The starting design was a 67-residue helical minibinder set against YjaB, a putative N-acetyltransferase from Dyella. All structures and binding effects described here came from computation, not from experiment.

Target sequence: MTLPISIRAASAADEPRITEVWEAAVRATHDFLAEEDIIFFRSFLPHIFGRLNVRVIERDGHVEGFIATNGHHVEALFVNPTLHGQGLGRRLLDQVITEAPSHPAWTTDVNEQNPQAVRFYRRYGFVEMGRSELDGSGRPFPLLHLVLRA

Starting binder: ESPYDKLRRLFEQFAERIKDRRDMTPEEISREFREFLRERMSERDLRRLSYMIAFVIILLRIIERNR

Predicted complex (target, then binder):
């Protein structure tokens, strides 16, 4: 039996649940982050939430993933890690790409230390465009710059 | 004041400082914010918080682009 799935624009009422999903996903995929890093990042989510185009995916009335875009750049795509492998991330990405007129190129940045995300975007059709340099830290954050060409 | 709290406070100060600047490039935001921090935080704290500083620069770019 398949539970109902829908995608819709996020509202302010979704912010607590989106934060829960974000945190669960980050903890599952970014084990190189210290606890203090996660707390710090979480504290900024309210500041940017209304500035991005955010869609949520609901399963049986519960938000289980979201995608946040800035123009044709995917800033964030997170799915409840307990539901990994059920295509929710692909559905969210399909939604924003098909909504865009004129089939533009899309970009995103993915931490190289998150191989599940790298694999997801490459399977979707994104290719590597470049990398972030390491700039003066003892703890580099190697980012792959990916593009889905028009 | 912890280094995390100081970075948050400096982020807010910098965001206010540039609020009337239109069309800053990502490179300008990164360069100016790093210089702003260098003047106001110890080298030890800058190294310790390098990941957080990179993240805050991304946030500044998002905020500036969507004003």
């Amino acid at each position: 039996m398949t539970l109902p799935i829908s995608i819709r624009a996020a509202s302010a009422a979704d912010e607590p649940r989106i934060t829960e999903v974000w945190e669960a996903a980050v903890r599952a995929t970014h084990d190189f982050l210290a606890e203090e890093d996660i707390i710090f990042f979480r504290s900024f989510l309210p500041h940017i939430f209304g500035r991005l185009n955010v869609r949520v995916i609901e399963r049986d009335g519960h938000v289980e993933g979201f995608i946040a875009t800035n123009g044709h750049h995917v800033e964030a795509l997170f799915v409840n890690p307990t539901l990994h492998g059920q295509g929710l991330g692909r559905r969210l990405l399909d939604q924003v790409i098909t909504e865009a007129p004129s089939h533009p190129a899309w970009t995103t940045d993915v931490n190289e230390q998150n191989p599940q995300a790298v694999r997801f975007y490459r399977r979707y059709g994104f290719v590597e465009m470049g990398r972030s340099e390491l700039d003066g830290s003892g703890r580099p954050f190697p980012l792959l710059h990916l593009v889905l060409r028009a | 004041e912890s280094p995390y709290d100081k970075l948050r406070r400096l982020f807010e100060q910098f965001a206010e400082r540039i609020k009337d600047r239109r069309d800053m490039t990502p490179e300008e935001i990164s360069r100016e914010f790093r210089e702003f921090l260098r003047e106001r935080m110890s080298e030890r704290d800058l190294r310790r918080l390098s990941y957080m500083i990179a993240f805050v620069i991304i946030l500044l770019r998002i905020i500036e682009r969507n004003r």

The binder's first and third helices covered a hydrophobic stretch of the target formed by Phe40, Phe41, Phe44 and Ile48. At one edge, binder Tyr4 hydrogen-bonded to target Asp37. At the other, the end of the third helix reached a more polar area around target Arg51, Asn70 and Glu75. Each trial mutated the best design so far, called the baseline, and was compared with it.

## Trial 1: Position 11

Mutating phenylalanine 11 to arginine was predicted to be damaging. This first-helix ring had rested against target Phe44, and the variant could not be placed reliably. A charged side chain probably made a poor partner for that aromatic surface.

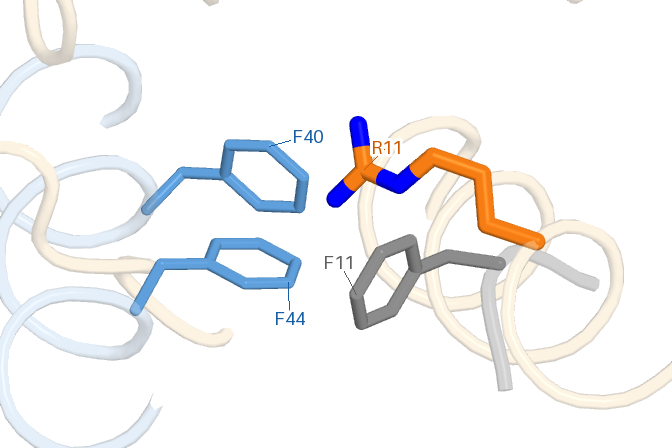
Phenylalanine 11 (gray) to arginine (orange), overlaid on the baseline pose, with target Phe40 and Phe44 (blue). Each close-up shows one of several predicted models, with close polar atoms joined by dashes; the text goes by what most predictions agree on, which may be fewer bonds.

## Trial 2: Position 67

Changing the binder's terminal arginine 67 to glutamate was predicted to be neutral and was not kept. A glancing contact with target Arg51 became a salt bridge. The binder also shifted, bringing its Ile58 against target Leu134 and pairing its Arg65 with target Glu75, but these additions brought no net gain.

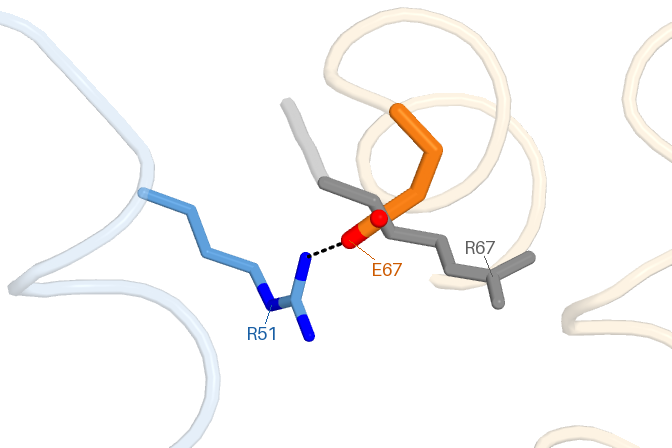
Arginine 67 to glutamate, with target Arg51.

## Trial 3: Positions 56 and 63

Together, valine 56 to phenylalanine and isoleucine 63 to glutamate, both in the third helix, were predicted to be tolerated, and the baseline stood. Position 56 lost its packing against target Phe40 and Phe44, while position 63 traded packing for a salt bridge with target Arg51. The binder moved and exchanged several other contacts, so gains and losses may have cancelled.

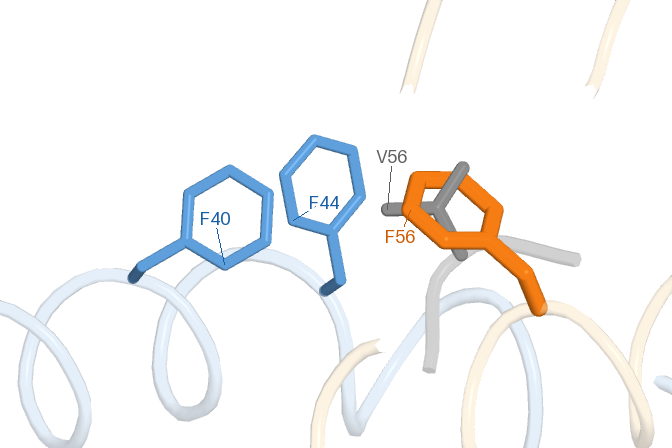
Valine 56 to phenylalanine, with target Phe40 and Phe44.

## Trial 4: Position 51

Tyrosine 51 to methionine scored above the baseline and was carried forward. The third-helix tyrosine had leaned on target Phe141, whereas methionine, in a shifted pose, also reached Leu33 and Phe41. Its flexible, nonpolar chain plausibly fitted among these residues better than a rigid ring. Binder Arg47 also picked up target Ser137.

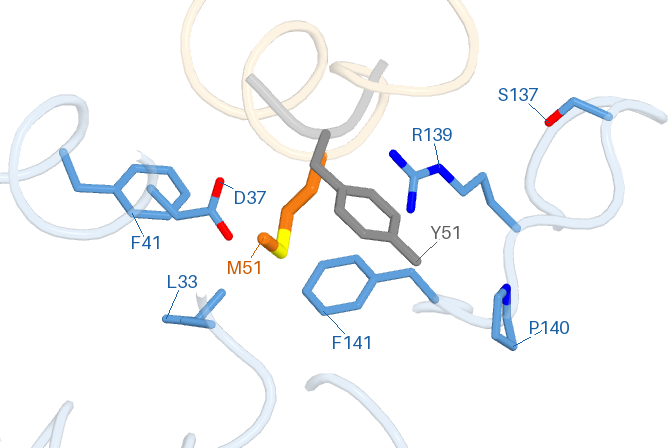
Tyrosine 51 to methionine, with target residues including Leu33, Phe41 and Phe141.

## Trial 5: Position 51

Mutating methionine 51 to valine was predicted to be strongly deleterious. No dependable binding arrangement emerged. Valine is also hydrophobic, but it was probably too short to span target Leu33, Phe41 and Phe141 as methionine had.

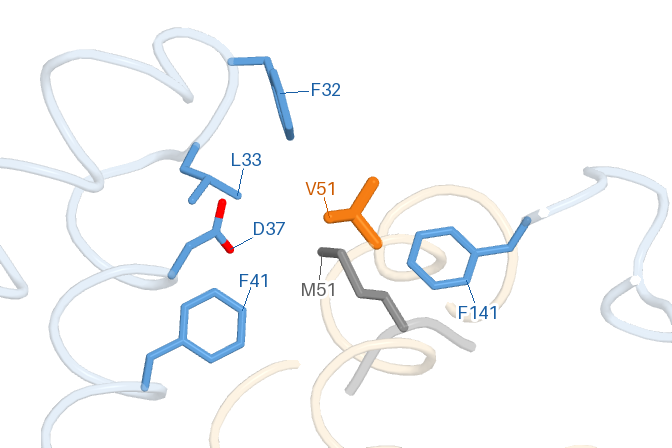
Methionine 51 to valine, with target residues including Leu33, Phe41 and Phe141.

## Trial 6: Position 4

In the first helix, tyrosine 4 to phenylalanine scored far below the baseline. Tyrosine had lain against target Glu36 and Phe40 while hydrogen-bonding to Asp37. Removing just its hydroxyl left the binder's placement uncertain, suggesting that this bond helped anchor the helix.

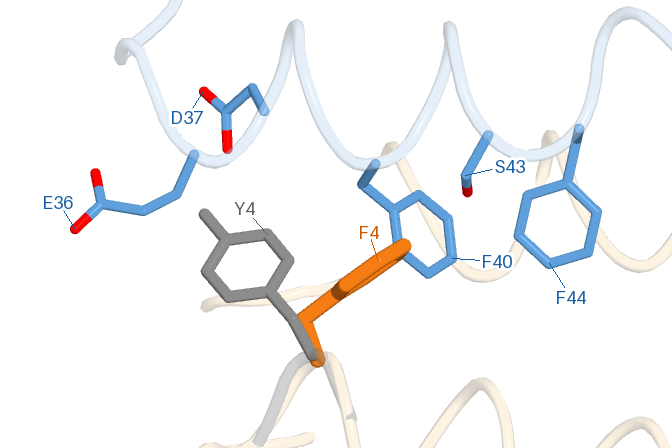
Tyrosine 4 to phenylalanine, overlaid on the baseline pose, with target residues including Glu36, Asp37 and Phe40.

## Trial 7: Position 7

Leucine 7 to tyrosine was predicted to be severely damaging. The leucine, a helical turn beyond binder Tyr4, had contacted target Phe40, and the variant found no convincing fit. There may have been too little room for a larger ring with a polar tip.

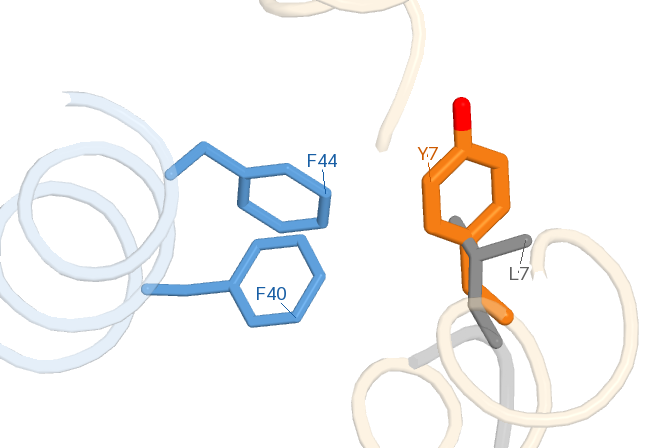
Leucine 7 to tyrosine, with target Phe40 and Phe44.

## Trial 8: Position 49

Changing leucine 49 to tyrosine was predicted to be deleterious. This third-helix leucine had no persistent contact with the target, yet the variant could not be positioned with confidence. The interface contacts did not explain the loss.

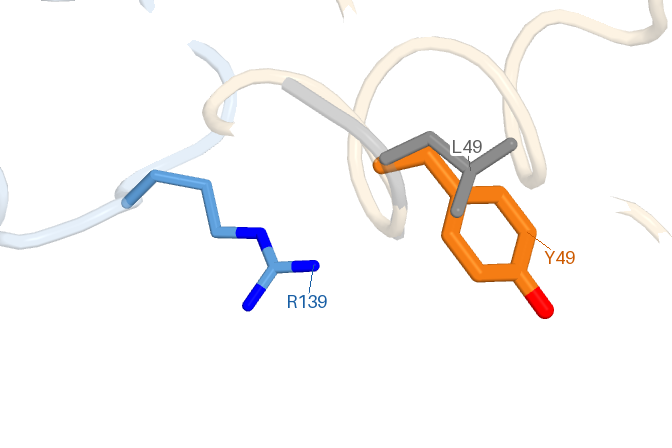
Leucine 49 to tyrosine, overlaid on the baseline pose, with target Arg139.

## Trial 9: Position 63

Isoleucine 63 to leucine scored below the baseline. Both side chains lay against target Arg51, so the contacts offered no clear cause. The two isomers differ only in branching, which may have altered the fit.

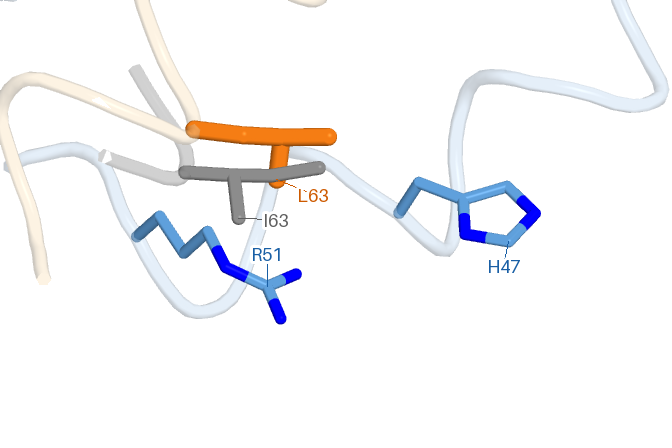
Isoleucine 63 to leucine, with target His47 and Arg51.

## Trial 10: Position 65

Near the end of the third helix, arginine 65 to glutamate was predicted to be advantageous and joined the baseline. Arginine had only grazed target Asn70, while glutamate hydrogen-bonded to it, a natural pairing of carboxylate and amide. Binder Phe11 also gained target His47. These gains apparently outweighed binder Met51 losing target Leu33 and Phe41, and binder Arg47 losing target Ser137.

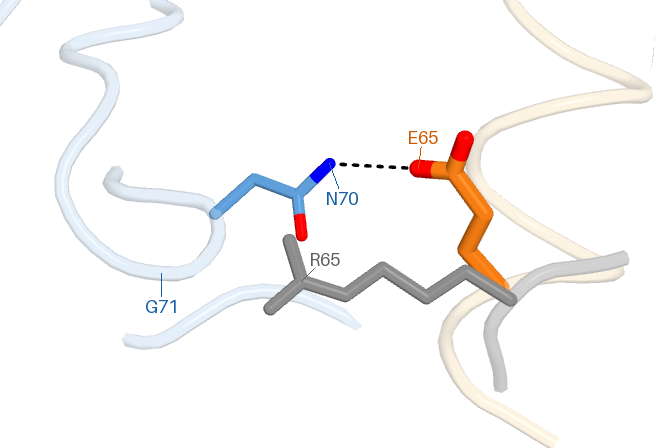
Arginine 65 to glutamate, with target Asn70 and Gly71.

## Trial 11: Position 58

Isoleucine 58 to asparagine scored far above the baseline and was kept. On the third helix, isoleucine had merely brushed target Leu134, but asparagine formed a hydrogen bond with target Glu75. A polar amide probably suited this acidic neighbor better. Elsewhere, binder Met51 gained target Phe32 and Leu33, binder Leu59 moved from target Ile48 to His47, and binder Ser50 lost a hydrogen bond to target Asp135.

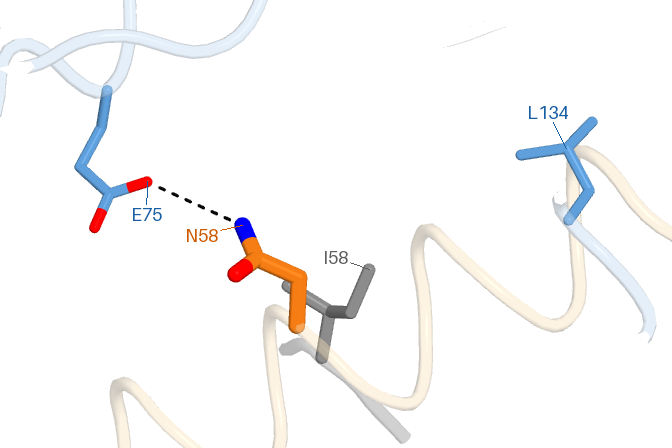
Isoleucine 58 to asparagine, with target Glu75 and Leu134.

## Trial 12: Position 55

Mutating phenylalanine 55 to glycine was predicted to be tolerated, though it was not adopted. The ring, midway along the third helix, had met target Phe41 and Phe44, while glycine scarcely reached Phe41. Despite its central location, that aromatic packing seemed dispensable.

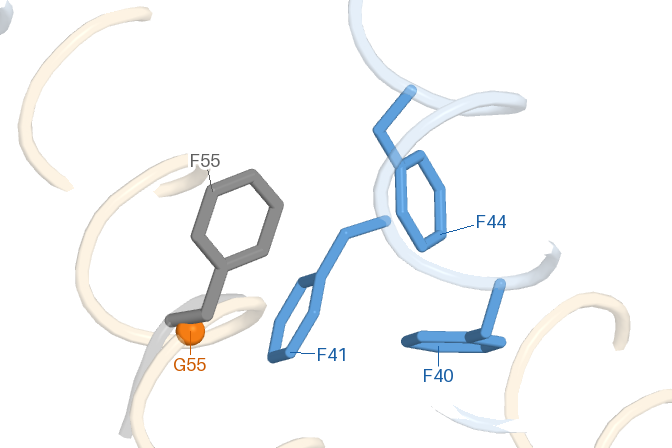
Phenylalanine 55 to glycine, with target Phe40, Phe41 and Phe44.

## Trial 13: Positions 37 and 59

The combination of leucine 37 to valine and leucine 59 to valine was predicted to be beneficial, and both were carried forward. Binder position 37, in the second helix, made no lasting target contact before or after. Position 59 kept target Phe44 and exchanged His47 for Ile48, a more hydrophobic partner. That may have helped, but neither mutation was tested alone.

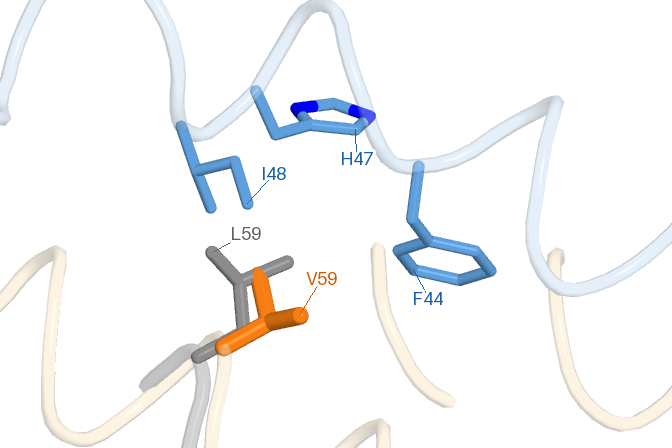
Leucine 59 to valine, with target Phe44, His47 and Ile48.

## Trial 14: Position 55

Phenylalanine 55 to serine scored about level with the baseline, which stayed in place. Serine touched target Phe41 but not Phe44, and binder Met51 lost its own contact with Phe41. As with glycine, a large side chain appeared unnecessary here.

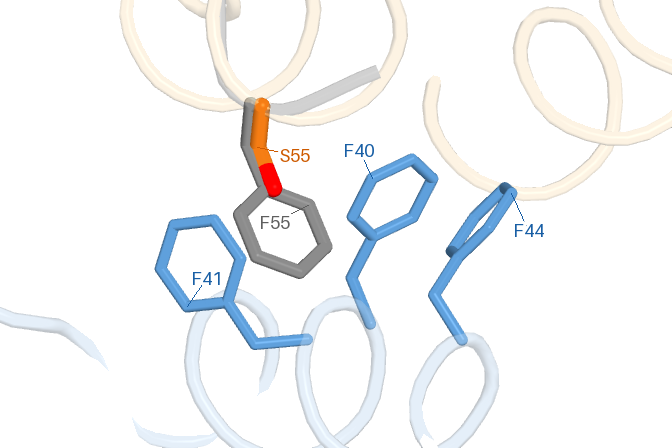
Phenylalanine 55 to serine, with target Phe40, Phe41 and Phe44.

## Trial 15: Position 56

Changing valine 56 to tryptophan was predicted to be highly damaging. Valine had nestled against target Phe40 and Phe44, and the variant yielded no trustworthy pose. Phenylalanine here had lost those contacts in a shifted complex, and the still larger tryptophan may have been too much to accommodate.

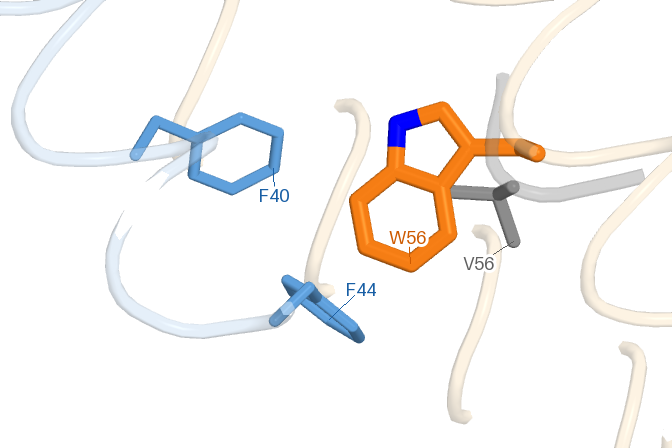
Valine 56 to tryptophan, with target Phe40 and Phe44.

## Trial 16: Position 51

Methionine 51 to leucine was predicted to be neutral, so methionine stayed. Leucine contacted target Leu134 and Arg139 in place of Leu33, Phe41 and Phe141. Unlike valine, it seemingly had enough reach to find alternative packing.

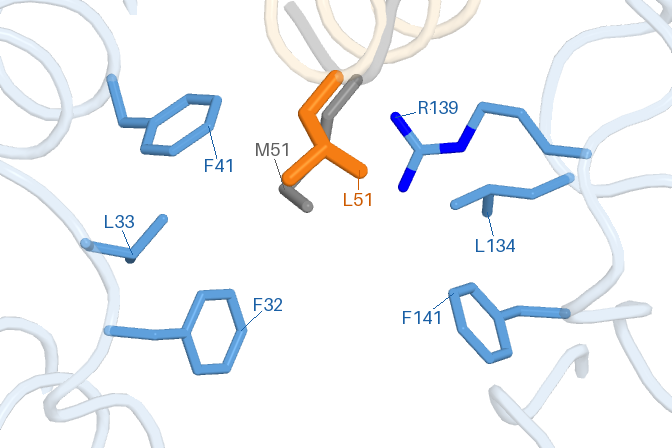
Methionine 51 to leucine, with target residues including Leu33, Phe41, Leu134, Arg139 and Phe141.

## Trial 17: Positions 50 and 63

A variant combining serine 50 to proline with isoleucine 63 to glutamate scored far below the baseline. Serine had skimmed target Ser137 and Arg139, while proline pressed against Leu134, Asp135 and Phe141. In the shifted pose, binder Glu63 still touched target Arg51 but formed no salt bridge, and binder Arg8 lost target Phe44. Proline may have distorted the third helix, though the two mutations' effects could not be separated.

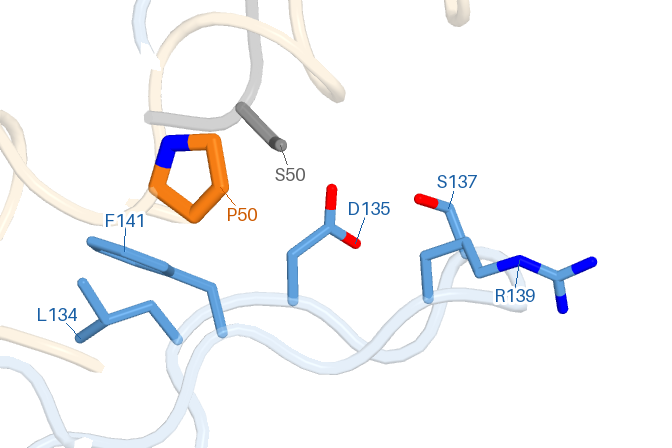
Serine 50 to proline, with target Leu134, Asp135, Ser137, Arg139 and Phe141.

## Trial 18: Position 52

Mutating methionine 52 to proline was predicted to be tolerated but was not retained. Both residues contacted target Asp37, Phe40 and Phe41, although binder Arg8 lost target Phe44 and binder Met51 lost target Phe41. Proline usually disrupts helices, and the preserved packing may have softened the cost.

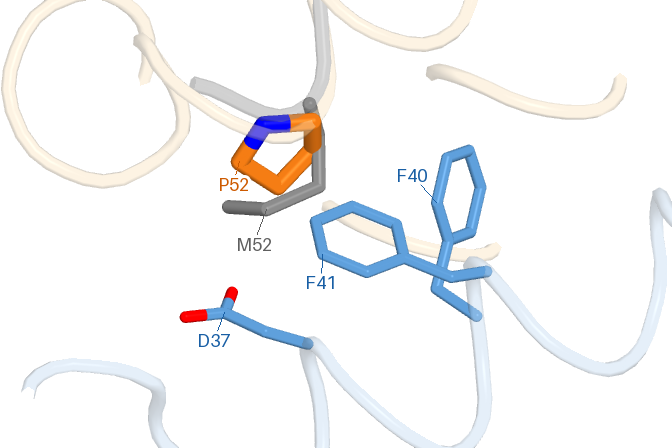
Methionine 52 to proline, with target Asp37, Phe40 and Phe41.

## The resulting design

The best design came from trial 13 and scored far above the start, with a confidently predicted interface. It carried leucine 37 to valine, tyrosine 51 to methionine, isoleucine 58 to asparagine, leucine 59 to valine and arginine 65 to glutamate.

Final binder: ESPYDKLRRLFEQFAERIKDRRDMTPEEISREFREFVRERMSERDLRRLSMMIAFVINVLRIIEENR

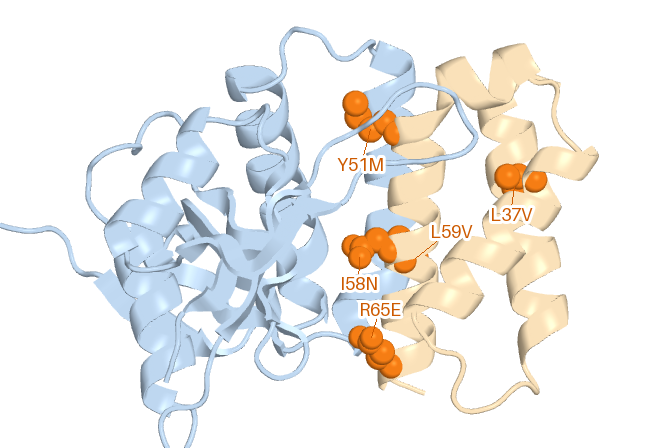
The final complex, with the target pale blue, the binder pale orange and side chains changed from the start as orange spheres.

For this target, the predictions favored well-fitted hydrophobic side chains over the Phe40, Phe41, Phe44 and Ile48 patch, supplied by binder Leu7, Phe11, Val56 and Val59. Binder position 51 did best with a nonpolar chain of some reach, either methionine or leucine. Positions 52 and 55 touched the same patch but were more forgiving.

At the edges, the predictions favored hydrogen-bonding groups: binder Tyr4 for target Asp37, and binder Glu65, alongside Asn66, for target Asn70. Asparagine was strongly preferred to isoleucine at binder position 58, although in the final model a salt bridge from binder Arg61 engaged target Glu75 and the Asn58 bond was no longer evident. Against target Arg51, isoleucine was preferred to leucine at binder position 63.

The changes the predictions advised against were arginine at binder position 11, loss of the Tyr4 hydroxyl, tyrosine at 7 or 49, a short valine at 51, tryptophan at 56, and proline at 50 combined with glutamate at 63.